The starting design was a 93-residue helical minibinder, modelled with its first and third helices lying against the large ribosomal subunit protein bL9 from Bacillota.

Target sequence: MKVILLKDVKGTGKKGEVKEVAEGYARNFLIPRKMAVAATQGNMNALKDQKQREQRRKEEERKEAEALAEKLNKMKVSISMKLGKDGRTFGSITSKQISEILKKQHQMNVDKRKIQLDQPIRSLGVTKVPVKLHPEVTATLAVHVVEE

Starting binder sequence: SLEEAMQAAFGFIADLALEIALRFSQEEAERLIEAMKSIIKSKLEEAEEEESTEEIEALKELYEVALEMLEWYAETFRDPEKYEEYLENYRSQ

The predicted pose of the binder on its target:
């Protein structure tokens, strides 16, 4: 008897798999426990449609991340810093500040957690900051720190 | 194959649990399931003492799933409402 697993079933298979199982096991254990449903044509069609929608959603997410990365790769973000008497900077620039400038000045919502800044920026000049927009998509943002 | 043997064992346990529920009183059925659990638990303990091989690990997995199945049947047969629901599911096939 073919069933669609509704959850991971130890010794049988993983959630979403179609498995051939013993009829009694399906009818008298898996189905009554709502761990599986019969692999009817209707249930198979529903599973297929769900997998197709998920694949399309993942592809759309990747394409959106690529479009955003293209914009970030071309962008220049300018941030001012004050210098002390000895020419050293007052303070530092964090992922949070970069995220805020992207939103305020460029109308772009980029979560600060996606901005891969190992250490706060403490120097003038250009720092290239990786922005991980998607597992397969990383942008490089040019952060220009200039004297106030 | 090993996968086929496991499926046959799971089918046998599920069929036997149904037969027990149909032929015995609720109280007797629960006691029989508990006796089966004790036997399988003993077999798992024996397998745990063996050197790990692919066959021994598969046997342990079979016994672990069998115990999980029997635990669910014991809980189901212990509760009059769950017991009737189980039988009604069979009757409504």
């Amino acid at each position: 008897m073919k069933v669609i697993l509704l959850k991971d079933v130890k010794g049988t298979g993983k959630k979403g798999e179609v498995k051939e199982v013993a009829e009694g096991y399906a009818r008298n254990f898996l189905i009554p426990r709502k761990m599986a449903v019969a692999a009817t044509q209707g249930n198979m069609n529903a599973l297929k449609d769900q997998k197709q929608r998920e694949q399309r959603r993942k592809e759309e997410e990747r394409k959106e991340a690529e479009a955003l990365a293209e914009k970030l790769n071309k962008m220049k973000v300018s941030i001012s810093m004050k210098l002390g008497k000895d020419g050293r900077t007052f303070g530092s620039i964090t992922s949070k500040q970069i995220s805020e400038i992207l939103k305020k000045q460029h109308q772009m919502n980029v979560d600060k957690r996606k901005i891969q800044l190992d250490q706060p920026i403490r120097s003038l000049g250009v720092t290239k900051v990786p922005v991980k927009l998607h597992p397969e998509v990383t942008a490089t943002l040019a952060v220009h720190v200039v004297e106030e | 194959s090993l996968e086929e043997a496991m499926q046959a064992a799971f089918g046998f346990i599920a069929d036997l649990a149904l037969e027990i529920a149909l032929r015995f009183s609720q109280e007797e059925a629960e006691r029989l399931i508990e006796a089966m659990k004790s036997i399988i638990k003993s077999k798992l303990e024996e397998a745990e003492e063996e050197e790990s091989t692919e066959e021994i690990e598969a046997l342990k997995e079979l016994y672990e799933v069998a115990l999980e199945m029997l635990e669910w049947y014991a809980e189901t047969f212990r509760d009059p409402e769950k017991y009737e629901e189980y039988l009604e599911n069979y009757r409504s096939q």

From helix 1, the binder's E3 formed a salt bridge with target K19, while Q7 lay against target V21 and Y25 and hydrogen-bonded to the backbone of A22. Binder F10 rested on target G11 and Y25, and binder L18 on target N28.

From helix 3, the binder's E61, E64 and V65 gathered around target K10, with E64 supplying a salt bridge and E61 also bonding to the backbone of target G11. Binder M69, W72 and Y73 surrounded target F29, and reached Y25, P32 with R33, and the N28 backbone, respectively.

All structures here were predicted, and every verdict on binding came from scoring those models, with nothing measured. Each variant was made from the reference, the best design up to that point, and compared with it. Mutations always refer to the binder.

## Variant 1: K60I

K60I, in helix 3, left predicted affinity essentially unchanged. Neither the charged lysine nor the hydrophobic isoleucine kept steady contact with the target, which probably explains the indifference. Binder F10 lost its contact with target G11 at no evident cost. The starting design remained the reference.

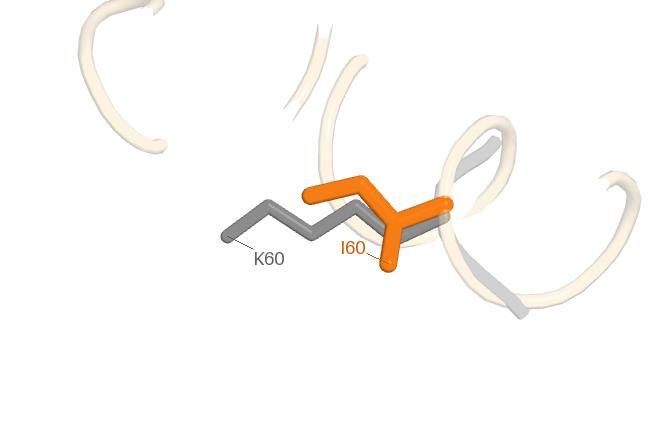
Binder mutation K60I, with the old side chain in gray and the new in orange; target residues, blue in these close-ups, are too distant to appear. Each close-up shows one of several predicted models, with close polar atoms joined by dashes; the description keeps to bonds found in a majority of the models.

## Variant 2: M69F

With M69F, also in helix 3, predicted affinity fell sharply. The methionine had nestled against target Y25 and F29, whereas the variant could not be placed on the target with confidence. A flexible chain can adapt to neighboring aromatic rings, and the rigid, broader phenylalanine may not have fitted. M69 was retained.

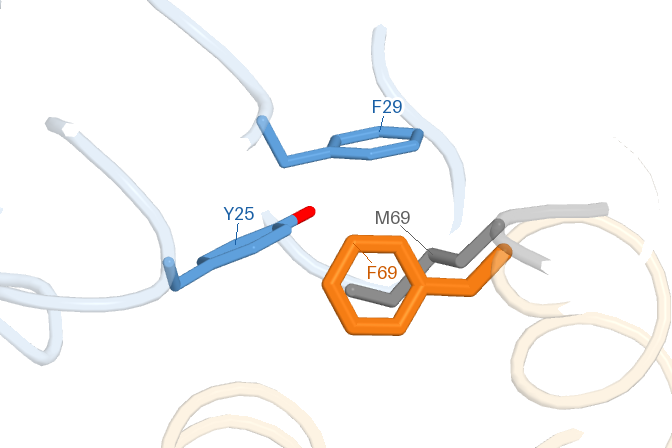
Binder mutation M69F beside target Y25 and F29.

## Variant 3: I20L and Y83R

The pairing of I20L in helix 1 with Y83R in helix 4 increased predicted affinity. Neither position held a steady target contact, before or after. Elsewhere, binder Y86 came to lie against target N28 and P32 and bonded to the N28 backbone. The binder's E3 lost its salt bridge, Q7 left target Y25, and F10 left target G11.

The effect was presumably indirect, perhaps a resettling of the helices, and could not be assigned to either mutation. Both entered the new reference.

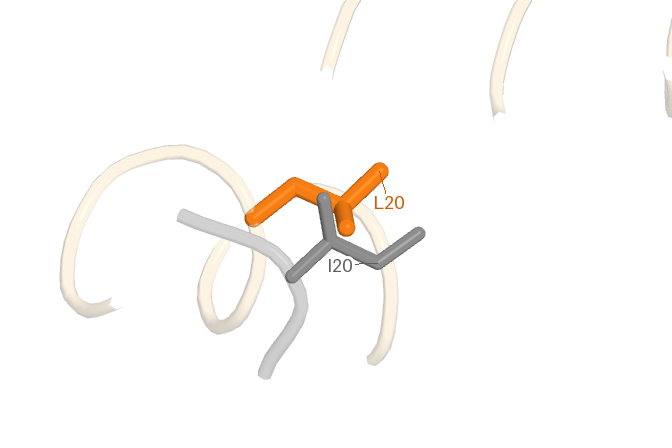
Binder mutation I20L, with no target residue near enough to be drawn.

## Variant 4: E61Y and E68R

Combining E61Y and E68R in helix 3 gave a variant far inferior by the score. Both glutamates had grazed target K10, and E61 also target G11; without them, no reliable binding arrangement emerged. Removing negative charge and adding positive charge near a lysine was plausibly unfavorable, although the bulk of the tyrosine may also have mattered. Both were discarded.

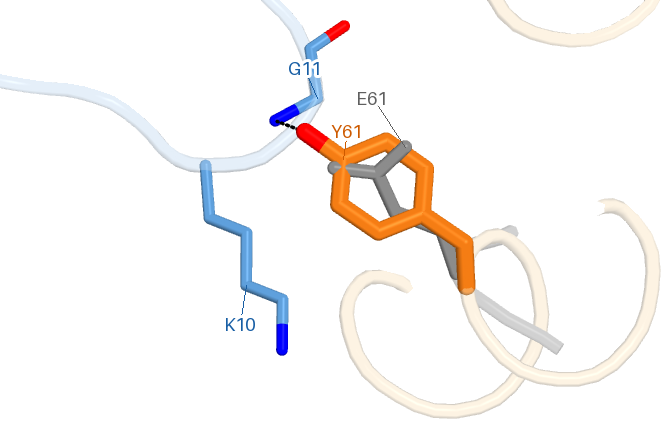
Binder mutation E61Y near target K10 and G11.

## Variant 5: L18I

L18I, in helix 1, made no appreciable difference to predicted affinity. Isoleucine lay against target N28 as leucine had, suggesting that either isomer suited the spot. Surrounding contacts shifted without net benefit: among other changes, binder E3 regained its salt bridge with target K19, while binder A14 and Y86 stopped packing against target N28. The reference kept leucine.

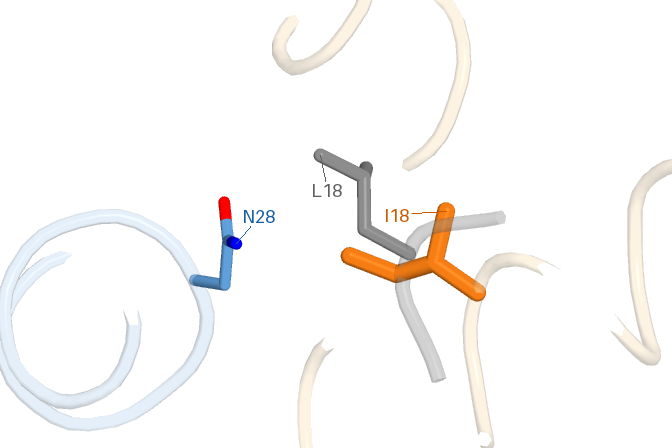
Binder mutation L18I next to target N28.

## Variant 6: L18F and M69L

Predicted affinity decreased steeply when L18F in helix 1 was combined with M69L in helix 3. The original residues had touched target N28 and the Y25–F29 pair, respectively, but the variant's placement was too uncertain to define contacts. Branched leucine may have fitted poorly where unbranched methionine sat, or the new ring at position 18 may have crowded the interface. Neither mutation was kept.

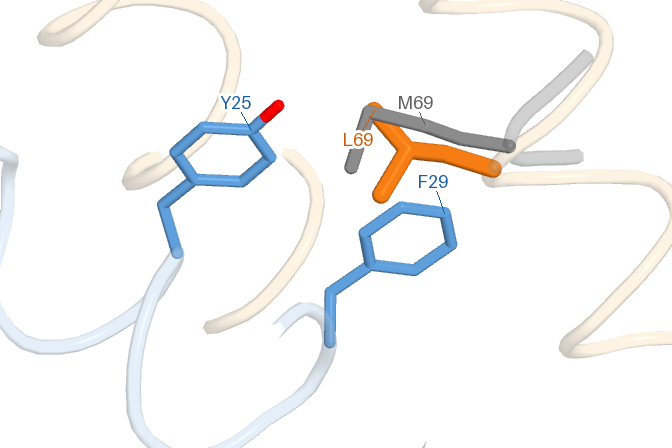
Binder mutation M69L beside target Y25 and F29.

## Variant 7: W72Y

W72Y, in helix 3, was superior by the score. Tyrosine rested on target F29 and R33 just as tryptophan had, and either ring is suited to meeting a phenyl group and an arginine.

The differences lay in helix 1. Binder Q7, F10 and A14 gained contacts with target Y25, G11 and G24, respectively, while binder A14, D15 and L18 let go of target N28. The smaller ring may have allowed a shift in seating, but its own contacts did not explain the gain. This variant became the reference.

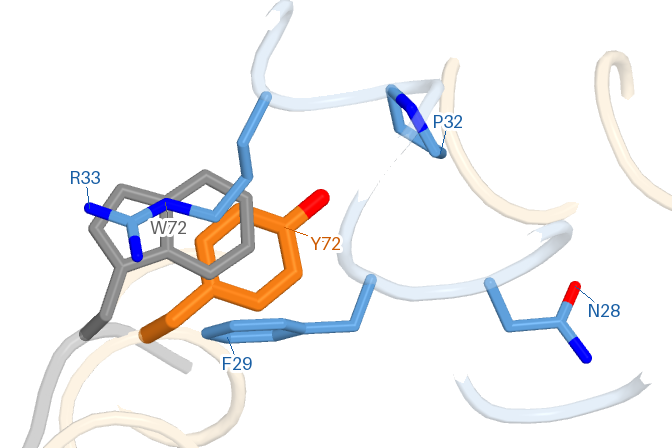
Binder mutation W72Y among target N28, F29, P32 and R33.

## Variant 8: Y73S

Y73S, at the next position in helix 3, lowered predicted affinity. Tyrosine had covered target F29 and hydrogen-bonded to the backbone of N28, whereas serine made no lasting contact. Serine also carries a hydroxyl, but apparently lacked the reach and surface to do either job. New packing of binder Y86 against target N28 did not compensate, and Y73 stayed.

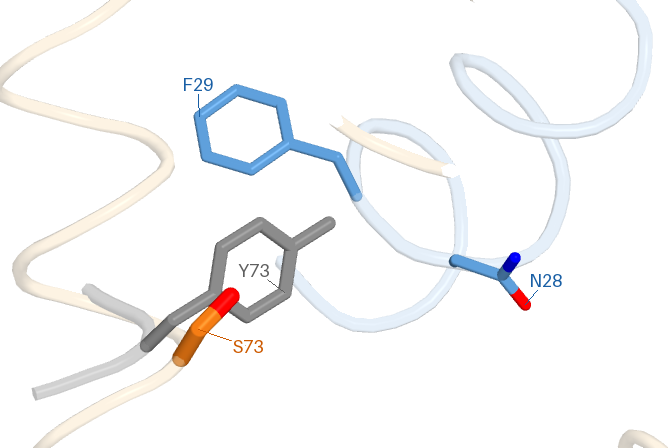
Binder mutation Y73S facing target N28 and F29.

## Variant 9: E3Y

Predicted affinity rose with E3Y, near the start of helix 1. The glutamate's salt bridge to target K19 gave way to a tyrosine that lay against T12 and K19 and hydrogen-bonded to the backbone of target E20. Binder Q7 also gained a hydrogen bond to target T12.

Exposed salt bridges often contribute little because water competes for both charges. A ring that covered surface and anchored its polar tip probably offered more. E3Y was carried into the reference.

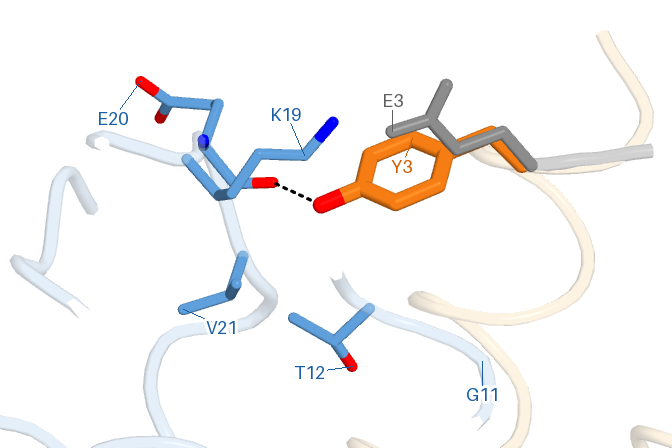
Binder mutation E3Y with target G11, T12, K19, E20 and V21.

## Variant 10: A5M and D15N

Together, A5M and D15N in helix 1 scored about level with the reference. Position 5 had no stable target contact with either side chain. At position 15, aspartate had brushed target G24, and asparagine brushed G24 and N28, contacts probably too slight to matter. Target R27 gained a hydrogen bond from binder Q93 and lost its backbone bond with binder N89. Neither mutation was adopted.

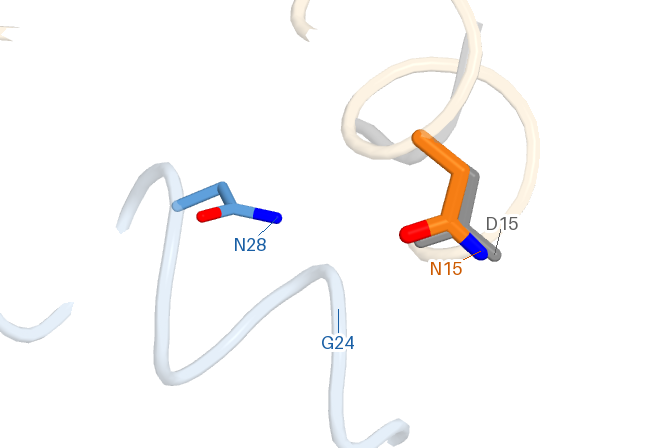
Binder mutation D15N near target G24 and N28.

## Variant 11: Q26I and Y72W

Q26I in helix 2, joined by the reversion Y72W in helix 3, left predicted affinity about where it was. Position 26 remained clear of the target, and tryptophan took over the tyrosine's contacts with target F29 and R33, consistent with a conservative exchange. Binder A14 left target G24, and the bonding at target R27 shifted as in the preceding variant. The reference stood.

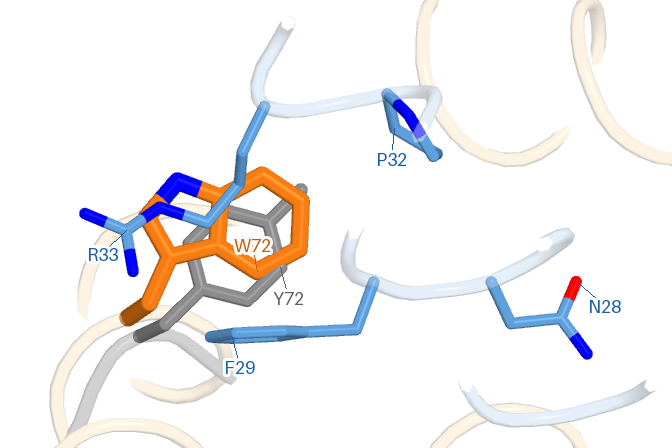
Binder mutation Y72W with target N28, F29, P32 and R33.

## Variant 12: N89K

N89K, in helix 4, was inferior by the score. Asparagine had hydrogen-bonded to the backbone of target R27, but lysine only skimmed target P32. Binder Q93 also lost its packing and backbone bond at R27, while binder E68 gained contact with target F29. A long cationic side chain was probably a poor substitute for a compact amide in this arginine-bearing region. N89 was retained.

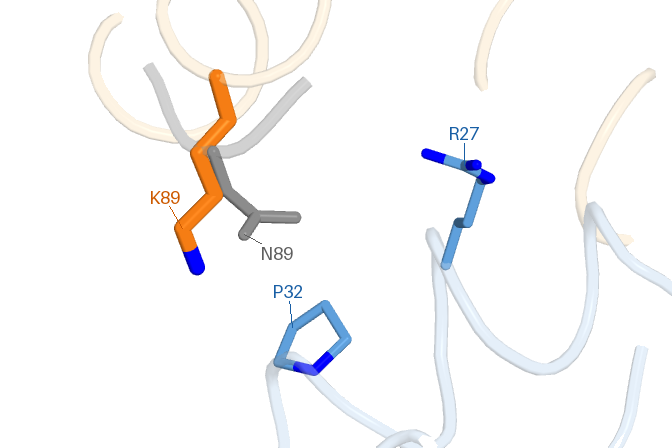
Binder mutation N89K near target R27 and P32.

## Variant 13: D15N and Y72W

No clear change in predicted affinity followed from pairing D15N in helix 1 with Y72W in helix 3. Where aspartate had grazed target G24, asparagine now hydrogen-bonded to target N28, and tryptophan preserved the contacts with F29 and R33.

Binder A14, L18 and Y86 also engaged target N28. These gains were apparently offset, as the binder's F10 and A14 left target G11 and G24, and its E68 lost a salt bridge to target R33. The pair was set aside.

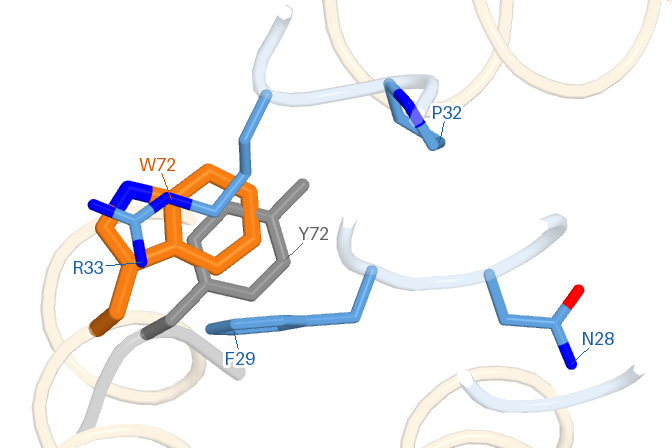
Binder mutation Y72W against target N28, F29, P32 and R33.

## Variant 14: Y3F and Y73F

Y3F in helix 1 and Y73F in helix 3 jointly decreased predicted affinity. Each removed a hydroxyl while preserving the ring. Binder F3 still touched target T12 but lost K19 and the bond to the E20 backbone. Binder F73 lay against target N28 and F29 without bonding to the N28 backbone.

Other backbone bonds appeared at target G11 and disappeared at A22 and R27. The result suggested that at least one hydroxyl mattered, without showing which. Both tyrosines stayed.

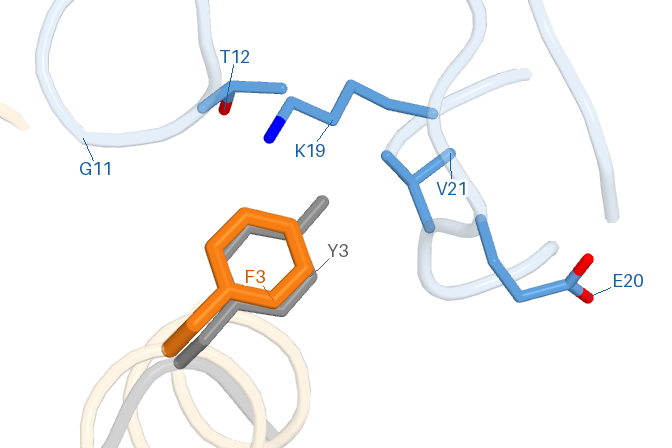
Binder mutation Y3F with target G11, T12, K19, E20 and V21.

## Variant 15: Y3M and F10M

A large drop in predicted affinity accompanied Y3M and F10M in helix 1. Binder M3 merely brushed target G11, giving up the tyrosine's hold on T12, K19 and E20. Binder M10 kept target Y25 but lost target G11, and binder Q7 disengaged from target T12 and Y25. Flexible chains seemed unable to replace flat rings here, though the share of each mutation was unresolved. Neither was kept.

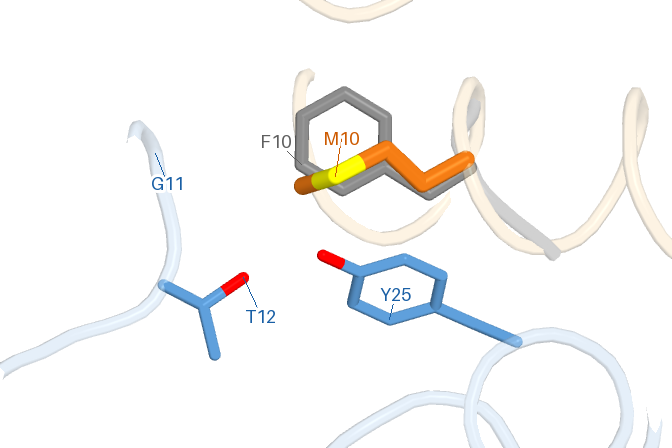
Binder mutation F10M near target G11, T12 and Y25.

## Variant 16: G11P and Q93W

The variant carrying G11P in helix 1 and Q93W in the terminal loop was greatly inferior by the score. The binder's glycine had lightly touched target A22 and Y25, and its glutamine had lain against target R27 and bonded to that residue's backbone. The models no longer supported a definite complex. Proline may have distorted the helix, or tryptophan may have disrupted the polar contact. Both were rejected.

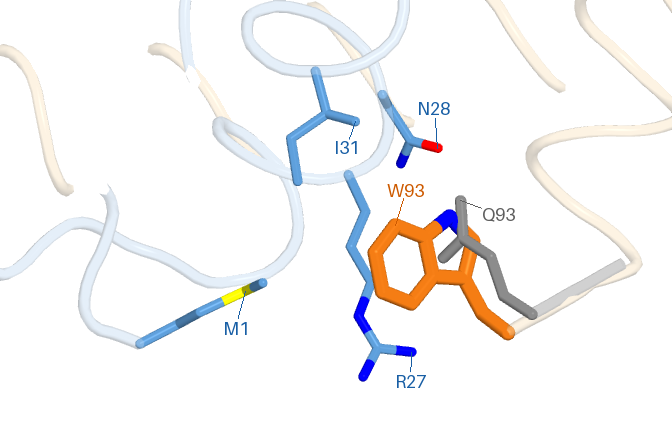
Binder mutation Q93W with target M1, R27, N28 and I31.

## Variant 17: Y72W

On its own, Y72W in helix 3 left predicted affinity much the same. Tryptophan again met target F29 and R33, while binder Q93 gained a hydrogen bond to target R27 and binder E68 lost its salt bridge to R33. The earlier advantage of tyrosine thus did not recur, and may have depended on the surrounding sequence. The reference kept Y72.

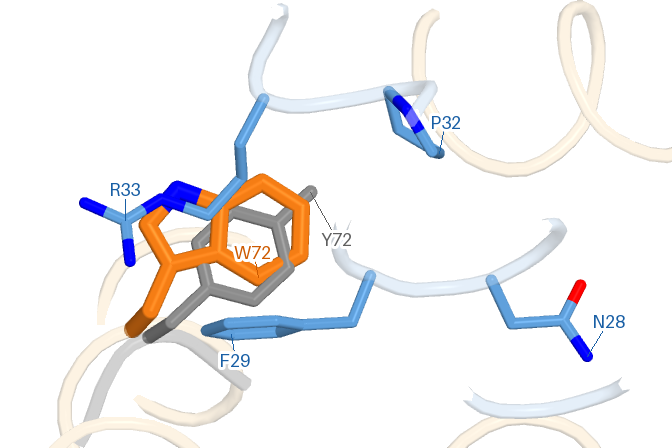
Binder mutation Y72W alongside target N28, F29, P32 and R33.

## The resulting design

The best design was variant 9, which carried E3Y, I20L, W72Y and Y83R. Its predicted affinity was far above that of the starting design, and its interface was modelled with confidence.

Final binder sequence: SLYEAMQAAFGFIADLALELALRFSQEEAERLIEAMKSIIKSKLEEAEEEESTEEIEALKELYEVALEMLEYYAETFRDPEKREEYLENYRSQ

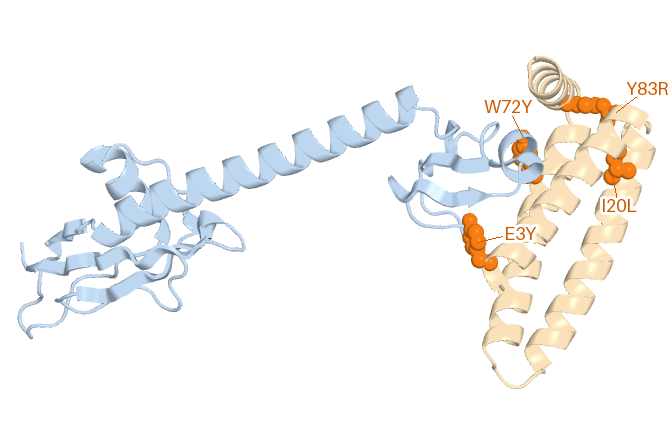
The whole final complex, with the target in pale blue, the binder in pale orange and the side chains that differ from the start as orange spheres.

## What the predictions favored

On helix 1, the predictions favored tyrosine at binder position 3, covering target T12 and K19 and bonding to the E20 backbone. They went with a polar Q7 reaching target T12 and A22, and an aromatic F10 over target G11 and Y25.

On helix 3, they favored enclosing target F29 with a flexible methionine at binder position 69, tyrosine or tryptophan at 72, and tyrosine at 73. Acidic binder residues E61, E64 and E68 complemented target K10 and R33. Toward the binder's C-terminus, the amides of N89 and Q93 held the backbone of target R27.

The single changes to avoid were phenylalanine at binder position 69, serine at 73 and lysine at 89. Paired mutations also argued against stripping the hydroxyls at 3 and 73, replacing the rings at 3 and 10, removing the acids at 61 and 68, and combining F18 with L69 or P11 with W93. Overall, the models preferred fitted packing against the target's aromatic residues, supported by hydrogen bonds to its exposed backbone.